# Side-chain swaps in a minibinder against a DUF2922 protein

The starting design was a 92-residue minibinder set against a strand, a helix and nearby loops of a DUF2922 domain-containing protein from Lactobacillales. All structures and binding outcomes here were computed rather than measured.

Target: MKKLQMIFKNGTGKKVTLTQRDCRDDLTAETVREVMAGVANLALIEKKGIAQYVEPVSAHYVETITTDLF

Starting binder: GELLLSGNLTFDEIAALLPPDIVEEVRRMSYAERDRAVAEAAEIAKKPKNRRMIRKHFRAAIKGIVSPAGRKHLRVIALMLLKFVEPKPANQ

The two are predicted to dock like this:
């Protein structure tokens, strides 16, 4: 199971992450950039007056593998 | 504690603020169906007036207030948030 983590800077310049669980595994950088720009442009989320997903920075897939040792 | 200020959310957490029937409709779409619906939604979101309406209805939906006119704007959000989610099987 892969998730997509999309890293933004918020309104104060601090990094915040928006995550899509159960993400398709064949996305291109171009497609992801388009979505992140759309999220930023809509400006849906603020916390205490600080817009959260303002400036796209980077994005990456994360896969978590758990191996039981006992 | 500090999770309120982190801004680290999942799309599922944001989608939970939307009407469940809209979210389920999008989750059941194939990628081809979503591509068509997302293209229409993108045209809506190009205009600043429509973006303001989308934000207005989203903020009302957070408070539990969803009007029939607002549903189309909330669908734009659902499509954007769930564009990349693996489609749900119809019998799940």
């Amino acid at each position: 199971m892969k998730k997509l983590q999309m890293i933004f800077k918020n309104g104060t310049g601090k990094k915040v992450t928006l995550t899509q669980r159960d993400c398709r595994d064949d996305l291109t950088a171009e497609t992801v950039r388009e979505v992140m720009a759309g999220v930023a442009n809509l400006a849906l989320i603020e916390k205490k007056g600080i817009a959260q997903y303002v400036e796209p920075v980077s994005a990456h897939y994360v896969e978590t593998i758990t191996t039981d040792l006992f | 504690g500090e999770l309120l200020l982190s801004g680290n959310l999942t799309f599922d957490e944001i989608a939970a603020l939307l009407p469940p029937d809209i979210v389920e409709e999008v989750r059941r779409m194939s990628y081809a169906e979503r591509d068509r619906a997302v293209a229409e939604a993108a045209e809506i979101a190009k205009k600043p007036k429509n973006r303001r309406m989308i934000r207005k209805h989203f903020r009302a939906a957070i408070k539990g207030i969803v009007s029939p006119a607002g549903r189309k704007h909330l669908r734009v959000i659902a499509l954007m948030l769930l564009k990349f989610v693996e489609p749900k099987p119809a019998n799940q």

Binder Leu9 and Phe11 hydrogen-bonded to the target strand, backbone to backbone. Binder Ile54, Phe58, Ile77 and Met80 covered a hydrophobic patch around target Leu42, Leu44 and Ile45, while binder Phe84 lay among target Leu4, Leu27 and Val35. Each mutant was compared with the reference, the best design up to that point.

## Phe11 to Ser

Binder Phe11, in helix 1, rested against target Met6, Leu18 and Gln20. Swapping it for Ser was predicted to help binding, and this mutant became the reference. Serine kept the backbone bond to target Thr19 and hydrogen-bonded to Gln20, suggesting that a small polar group suited this strand edge.

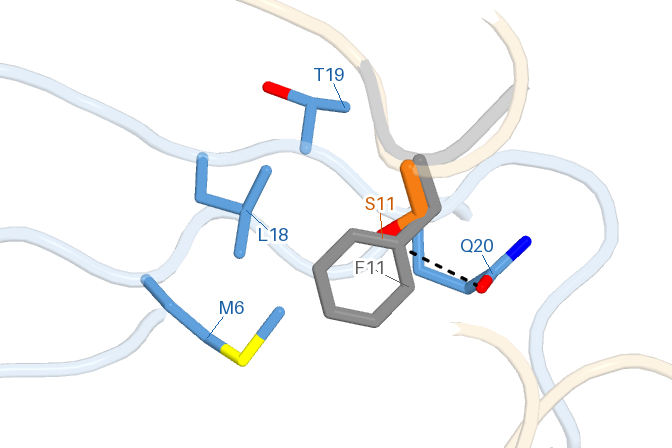
Phe11 to Ser, with the old side chain gray, the new one orange, and target Met6, Leu18, Thr19 and Gln20 blue. Dashes in these pictures mark polar contacts in a single prediction; the text goes by what most predictions agree on, which may be fewer bonds.

## Phe58 to Ala

Binder Phe58, in helix 4, covered target Leu44 and Ile45. With Ala in its place, modelled binding appeared diminished, so Phe stayed. The binder could no longer be placed reliably, perhaps because the ring had anchored it.

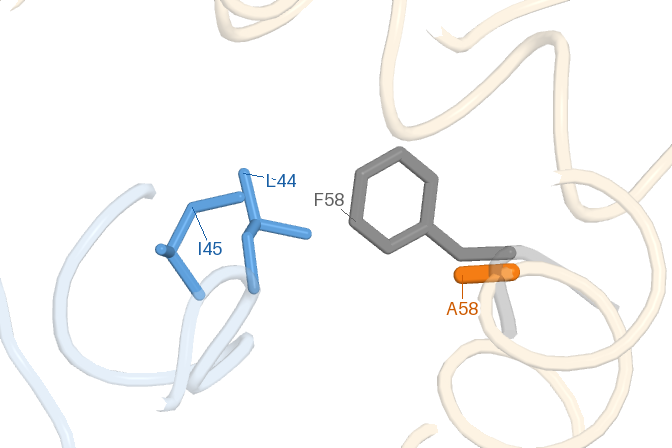
Phe58 to Ala beside target Leu44 and Ile45.

## Ser11 to His

Binder Ser11 hydrogen-bonded to target Thr19 and Gln20. On changing it to His, predicted binding suffered, and Ser remained. Histidine reached target Arg21 but lost the Gln20 bond, while binder Thr10 and Ile14 lost packing. Like Phe, it may have been too bulky.

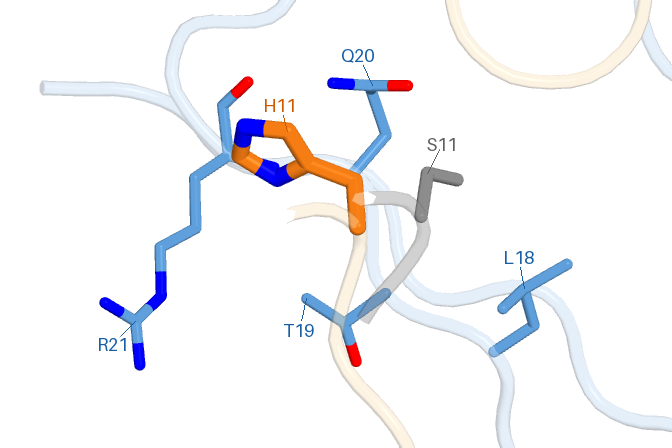
Ser11 to His near target Thr19, Gln20 and Arg21.

## Glu86 to Lys

Binder Glu86, in the C-terminal loop, touched target Met1 and bonded to the backbone of Asp22. The swap to Lys improved predicted affinity and was carried forward. Lysine kept that bond and lay along target Asp22, Cys23 and Arg24, its positive charge probably suiting Asp22.

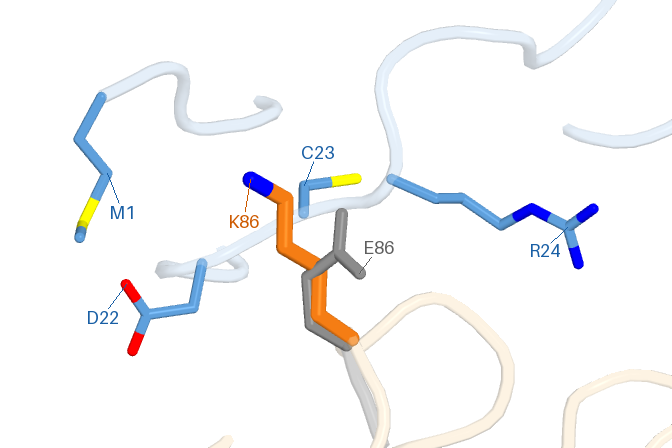
Glu86 to Lys with target Met1, Asp22, Cys23 and Arg24.

## Thr10 to Trp, Ala45 to Ile and Phe84 to Trp

Binder Thr10 touched target Thr19, binder Ala45 grazed target Leu42, and binder Phe84 occupied the target pocket around Leu27. Carrying Trp, Ile and Trp respectively, the mutant was expected to bind less readily and was dropped. All three made more contact, but binder Ser11, Met80 and Lys86 lost interactions. Crowding was possible, though no single swap could be blamed.

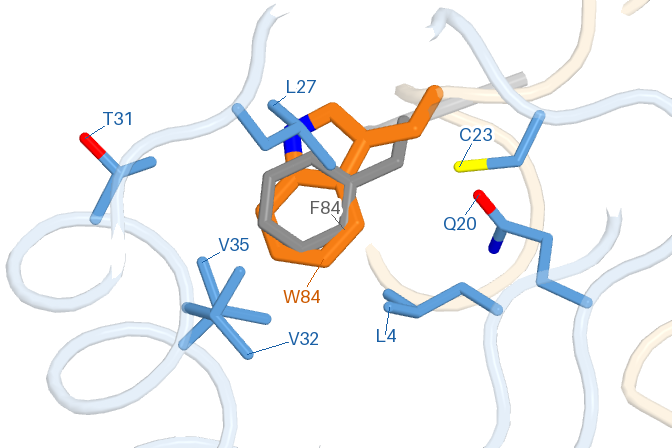
Phe84 to Trp among target Leu4, Leu27, Val32 and Val35.

## Lys86 to Ala

Binder Lys86 ran alongside target Asp22, Cys23 and Arg24. Trimming it to Ala hurt predicted binding, so Lys stayed. Only the backbone bond survived, implying that lysine had contributed more than the removal of an acid.

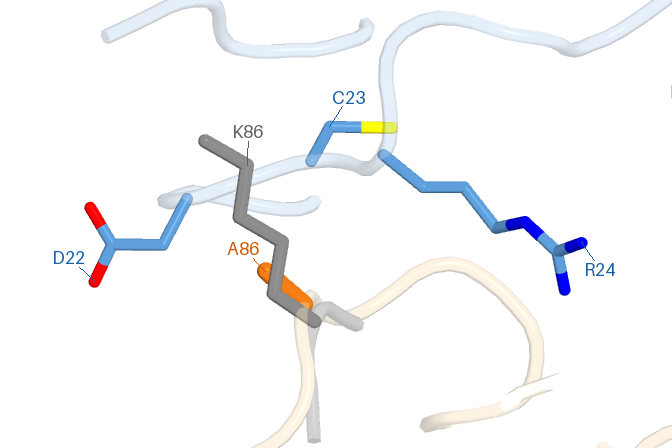
Lys86 to Ala beside target Asp22, Cys23 and Arg24.

## Ala42 to Leu

Binder Ala42, in helix 3, had no lasting contact with the target. With Leu present, computed binding appeared enhanced, giving a new reference. The longer side chain reached Glu34 and Val35 on the target helix, probably filling a gap that alanine had left.

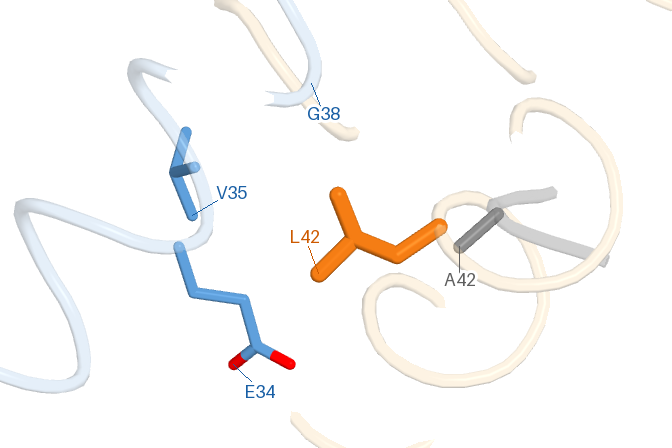
Ala42 to Leu facing target Glu34, Val35 and Gly38.

## Phe58 to Met

Binder Phe58 still lay over target Leu44 and Ile45. When Met replaced it, predicted binding suffered, and the reference stood. Methionine only brushed those residues, suggesting that a flexible hydrophobic chain could not replace the broad ring.

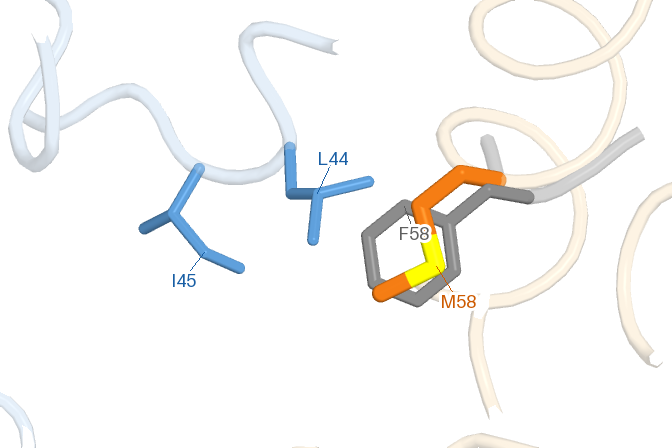
Phe58 to Met near target Leu44 and Ile45.

## Met80 to Leu

Binder Met80, in helix 5, sat against target Gly38 and Leu42. The swap to Leu left predicted affinity about as it was and was not adopted. Leucine met the same two residues, so either nonpolar shape seemed adequate.

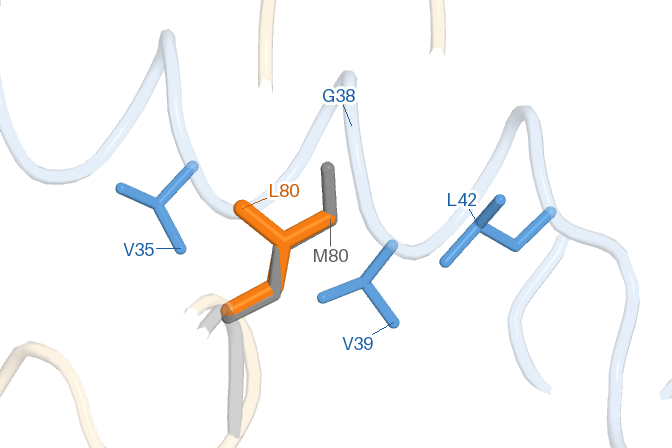
Met80 to Leu with target Val35, Gly38, Val39 and Leu42.

## Phe84 to Tyr

Binder Phe84 reached from its loop to target Leu4, Met6, Gln20, Leu27, Val32 and Val35. Given Tyr instead, the binder was expected to bind less readily, so Phe remained. The unchanged contacts offered no explanation, though burying a hydroxyl in a mostly nonpolar pocket may have been costly.

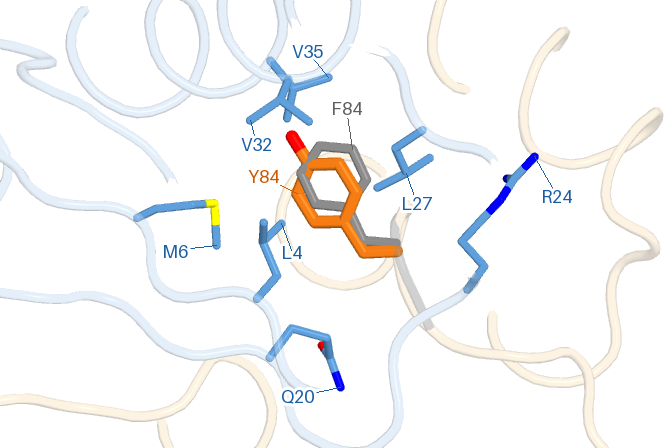
Phe84 to Tyr among target Leu4, Met6, Leu27 and Val35.

## Leu9 to Ile

The backbone of binder loop residue Leu9 bonded to target Thr17, Thr19 and Tyr53. Swapping in Ile hurt modelled binding, and Leu stayed. Only the Thr19 bond persisted, and binder Gly7 also lost its bond to target Tyr53. Isoleucine's branch next to the backbone may have distorted the pairing.

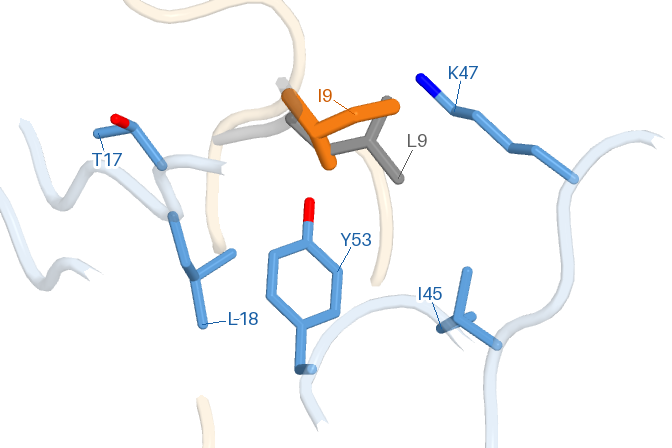
Leu9 to Ile near target Thr17, Leu18 and Tyr53.

## Arg51 to Glu

Binder Arg51, in helix 4, leaned on target Asn41. In the presence of Glu, predicted binding appeared diminished, so Arg was retained. Glutamate touched target Leu42 instead, and binder Arg59 gained a salt bridge to target Glu46. That gain may have been outweighed as binder Arg55 lost packing and binder Lys86 lost its salt bridge to target Asp22.

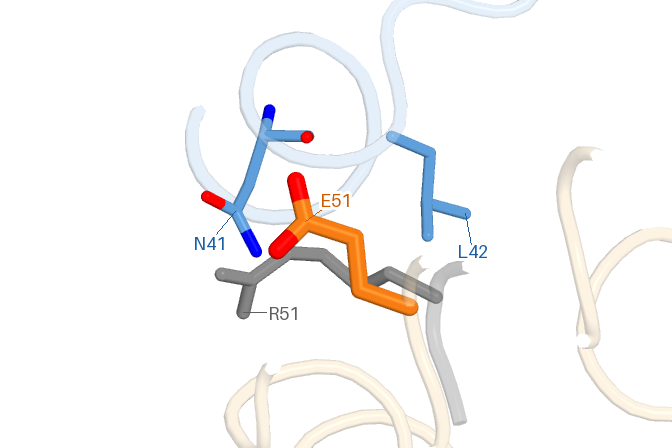
Arg51 to Glu beside target Asn41 and Leu42.

## Glu2 to Pro, Arg55 to Leu and Val85 to Ala

In the binder's loops, Glu2 had no regular partner and Val85 touched target Gln20. Binder Arg55, in helix 4, bonded to the backbone of target Asn41 and Leu42. With Pro2, Leu55 and Ala85 together, predicted binding improved, and all three entered the reference. Leu55 settled against target Leu44, while Pro2 stayed clear and Ala85 made only glancing contact. Added hydrophobic packing was a plausible cause, but no swap was tested alone.

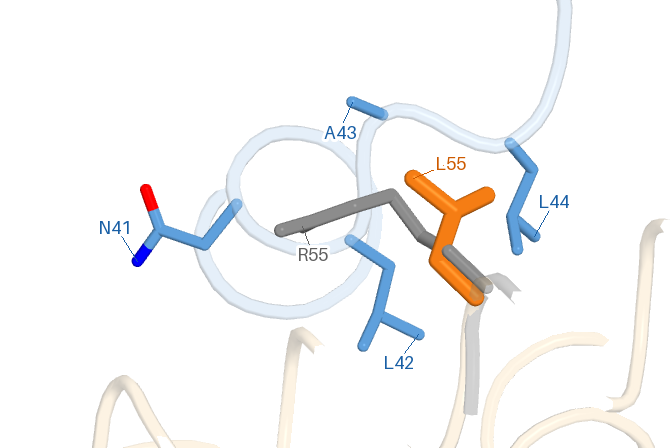
Arg55 to Leu with target Asn41, Leu42, Ala43 and Leu44.

## Lys83 to Tyr

Binder loop residue Lys83 touched target Val35 and bonded through its backbone to the similarly charged target Arg24. The swap to Tyr left computed affinity essentially unchanged, so Lys stayed. Tyrosine removed the charge and added packing against target Arg24, Leu27 and Thr31, yet the extra contact brought no evident benefit.

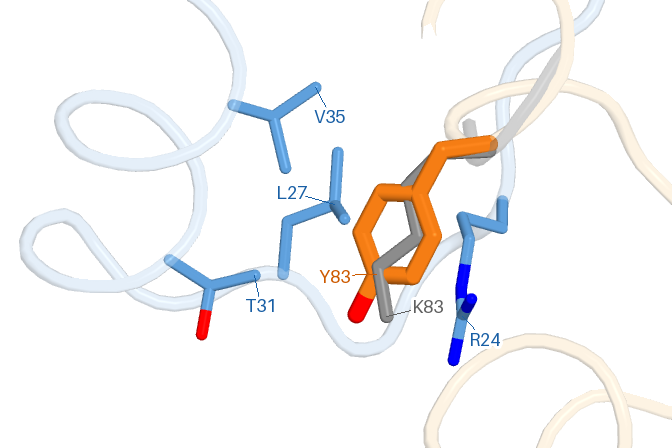
Lys83 to Tyr near target Arg24, Leu27, Thr31 and Val35.

## Tyr31 to Phe, Phe58 to Tyr and Lys83 to Arg

Binder Tyr31 and Lys83 both met target Arg24, and binder Phe58 covered target Leu44 and Ile45. With Phe31, Tyr58 and Arg83, the binder was predicted to bind less readily, and none was kept. Phe31 held its contact, but Tyr58 lost target Ile45 and Arg83 lost the backbone bond. The other swaps at position 58 made Tyr58 a suspect, without proving it responsible.

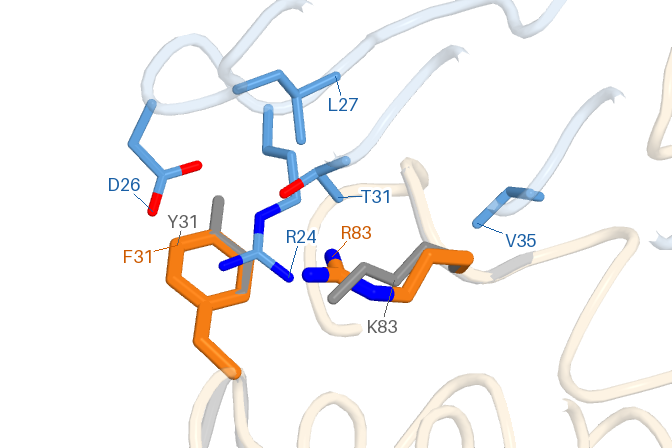
Lys83 to Arg and Tyr31 to Phe around target Arg24, Asp26 and Val35.

## Leu5 to Glu, Ala61 to Leu and Phe84 to Leu

Binder Leu5 bonded through its backbone to target Lys47, binder Ala61 had no consistent contact, and binder Phe84 filled its pocket. Swapping them to Glu, Leu and Leu respectively hurt predicted binding severely, and the reference stood. Glu5 lost the bond, Leu61 found no partner, and Leu84 kept packing only with target Met6, Leu27 and Val35. An underfilled pocket likely contributed, though the effects were not separated.

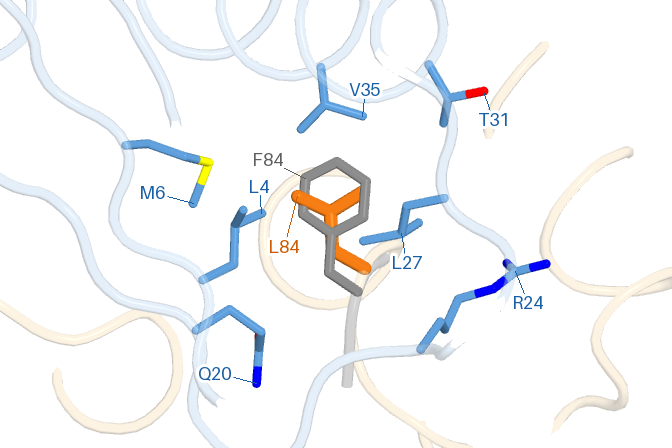
Phe84 to Leu among target Leu4, Met6, Leu27 and Val35.

## Tyr31 to Pro

Binder Tyr31, in helix 3, rested on target Arg24. With Pro there, modelled binding appeared largely unaffected, and Tyr was kept. Proline scarcely reached Arg24, so the ring may have mattered little, or new contacts from binder Leu9 and Asp12 may have compensated.

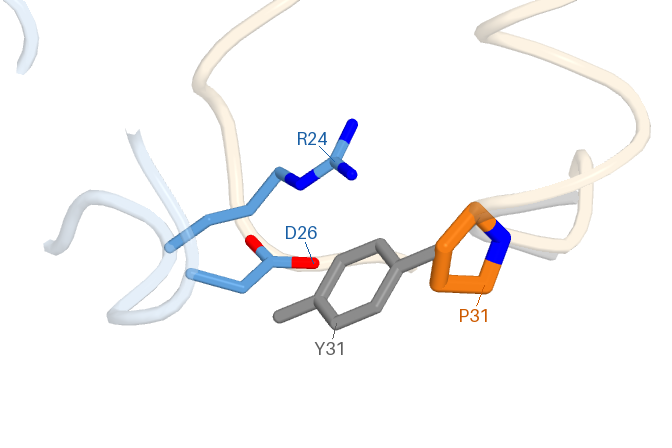
Tyr31 to Pro beside target Arg24 and Asp26.

## The final design and what the target wants

The best design carried Glu2 to Pro, Phe11 to Ser, Ala42 to Leu, Arg55 to Leu, Val85 to Ala and Glu86 to Lys. Its interface was confidently modelled, and its predicted binding was far better than that of the start.

Final binder: GPLLLSGNLTSDEIAALLPPDIVEEVRRMSYAERDRAVAEALEIAKKPKNRRMILKHFRAAIKGIVSPAGRKHLRVIALMLLKFAKPKPANQ

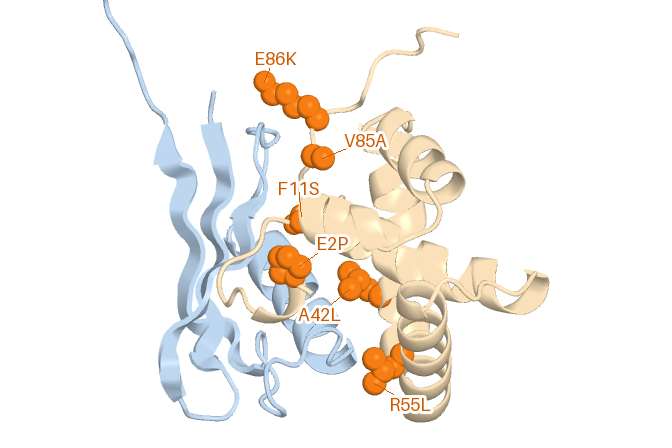
The final complex, with the target pale blue, the binder pale orange and side chains that differ from the start as orange spheres.

The predictions favored two phenylalanine anchors on the binder: Phe58 over target Leu44 and Ile45, and Phe84 in the pocket around target Leu4, Leu27 and Val35. They also favored Leu9 and a small polar residue at binder position 11 along the target strand, leucine at binder position 42 to reach the target helix, and Lys86 beside target Asp22. Binder Leu55 was favored only as part of a group, while positions 31, 80 and 83 each tolerated an alternative.

On the binder, the predictions argued against isoleucine at 9, rings at 11, glutamate at 51, and glutamate or alanine at 86. Every mutant that made either anchor smaller, larger or more polar was predicted to bind worse, although several carried other swaps too.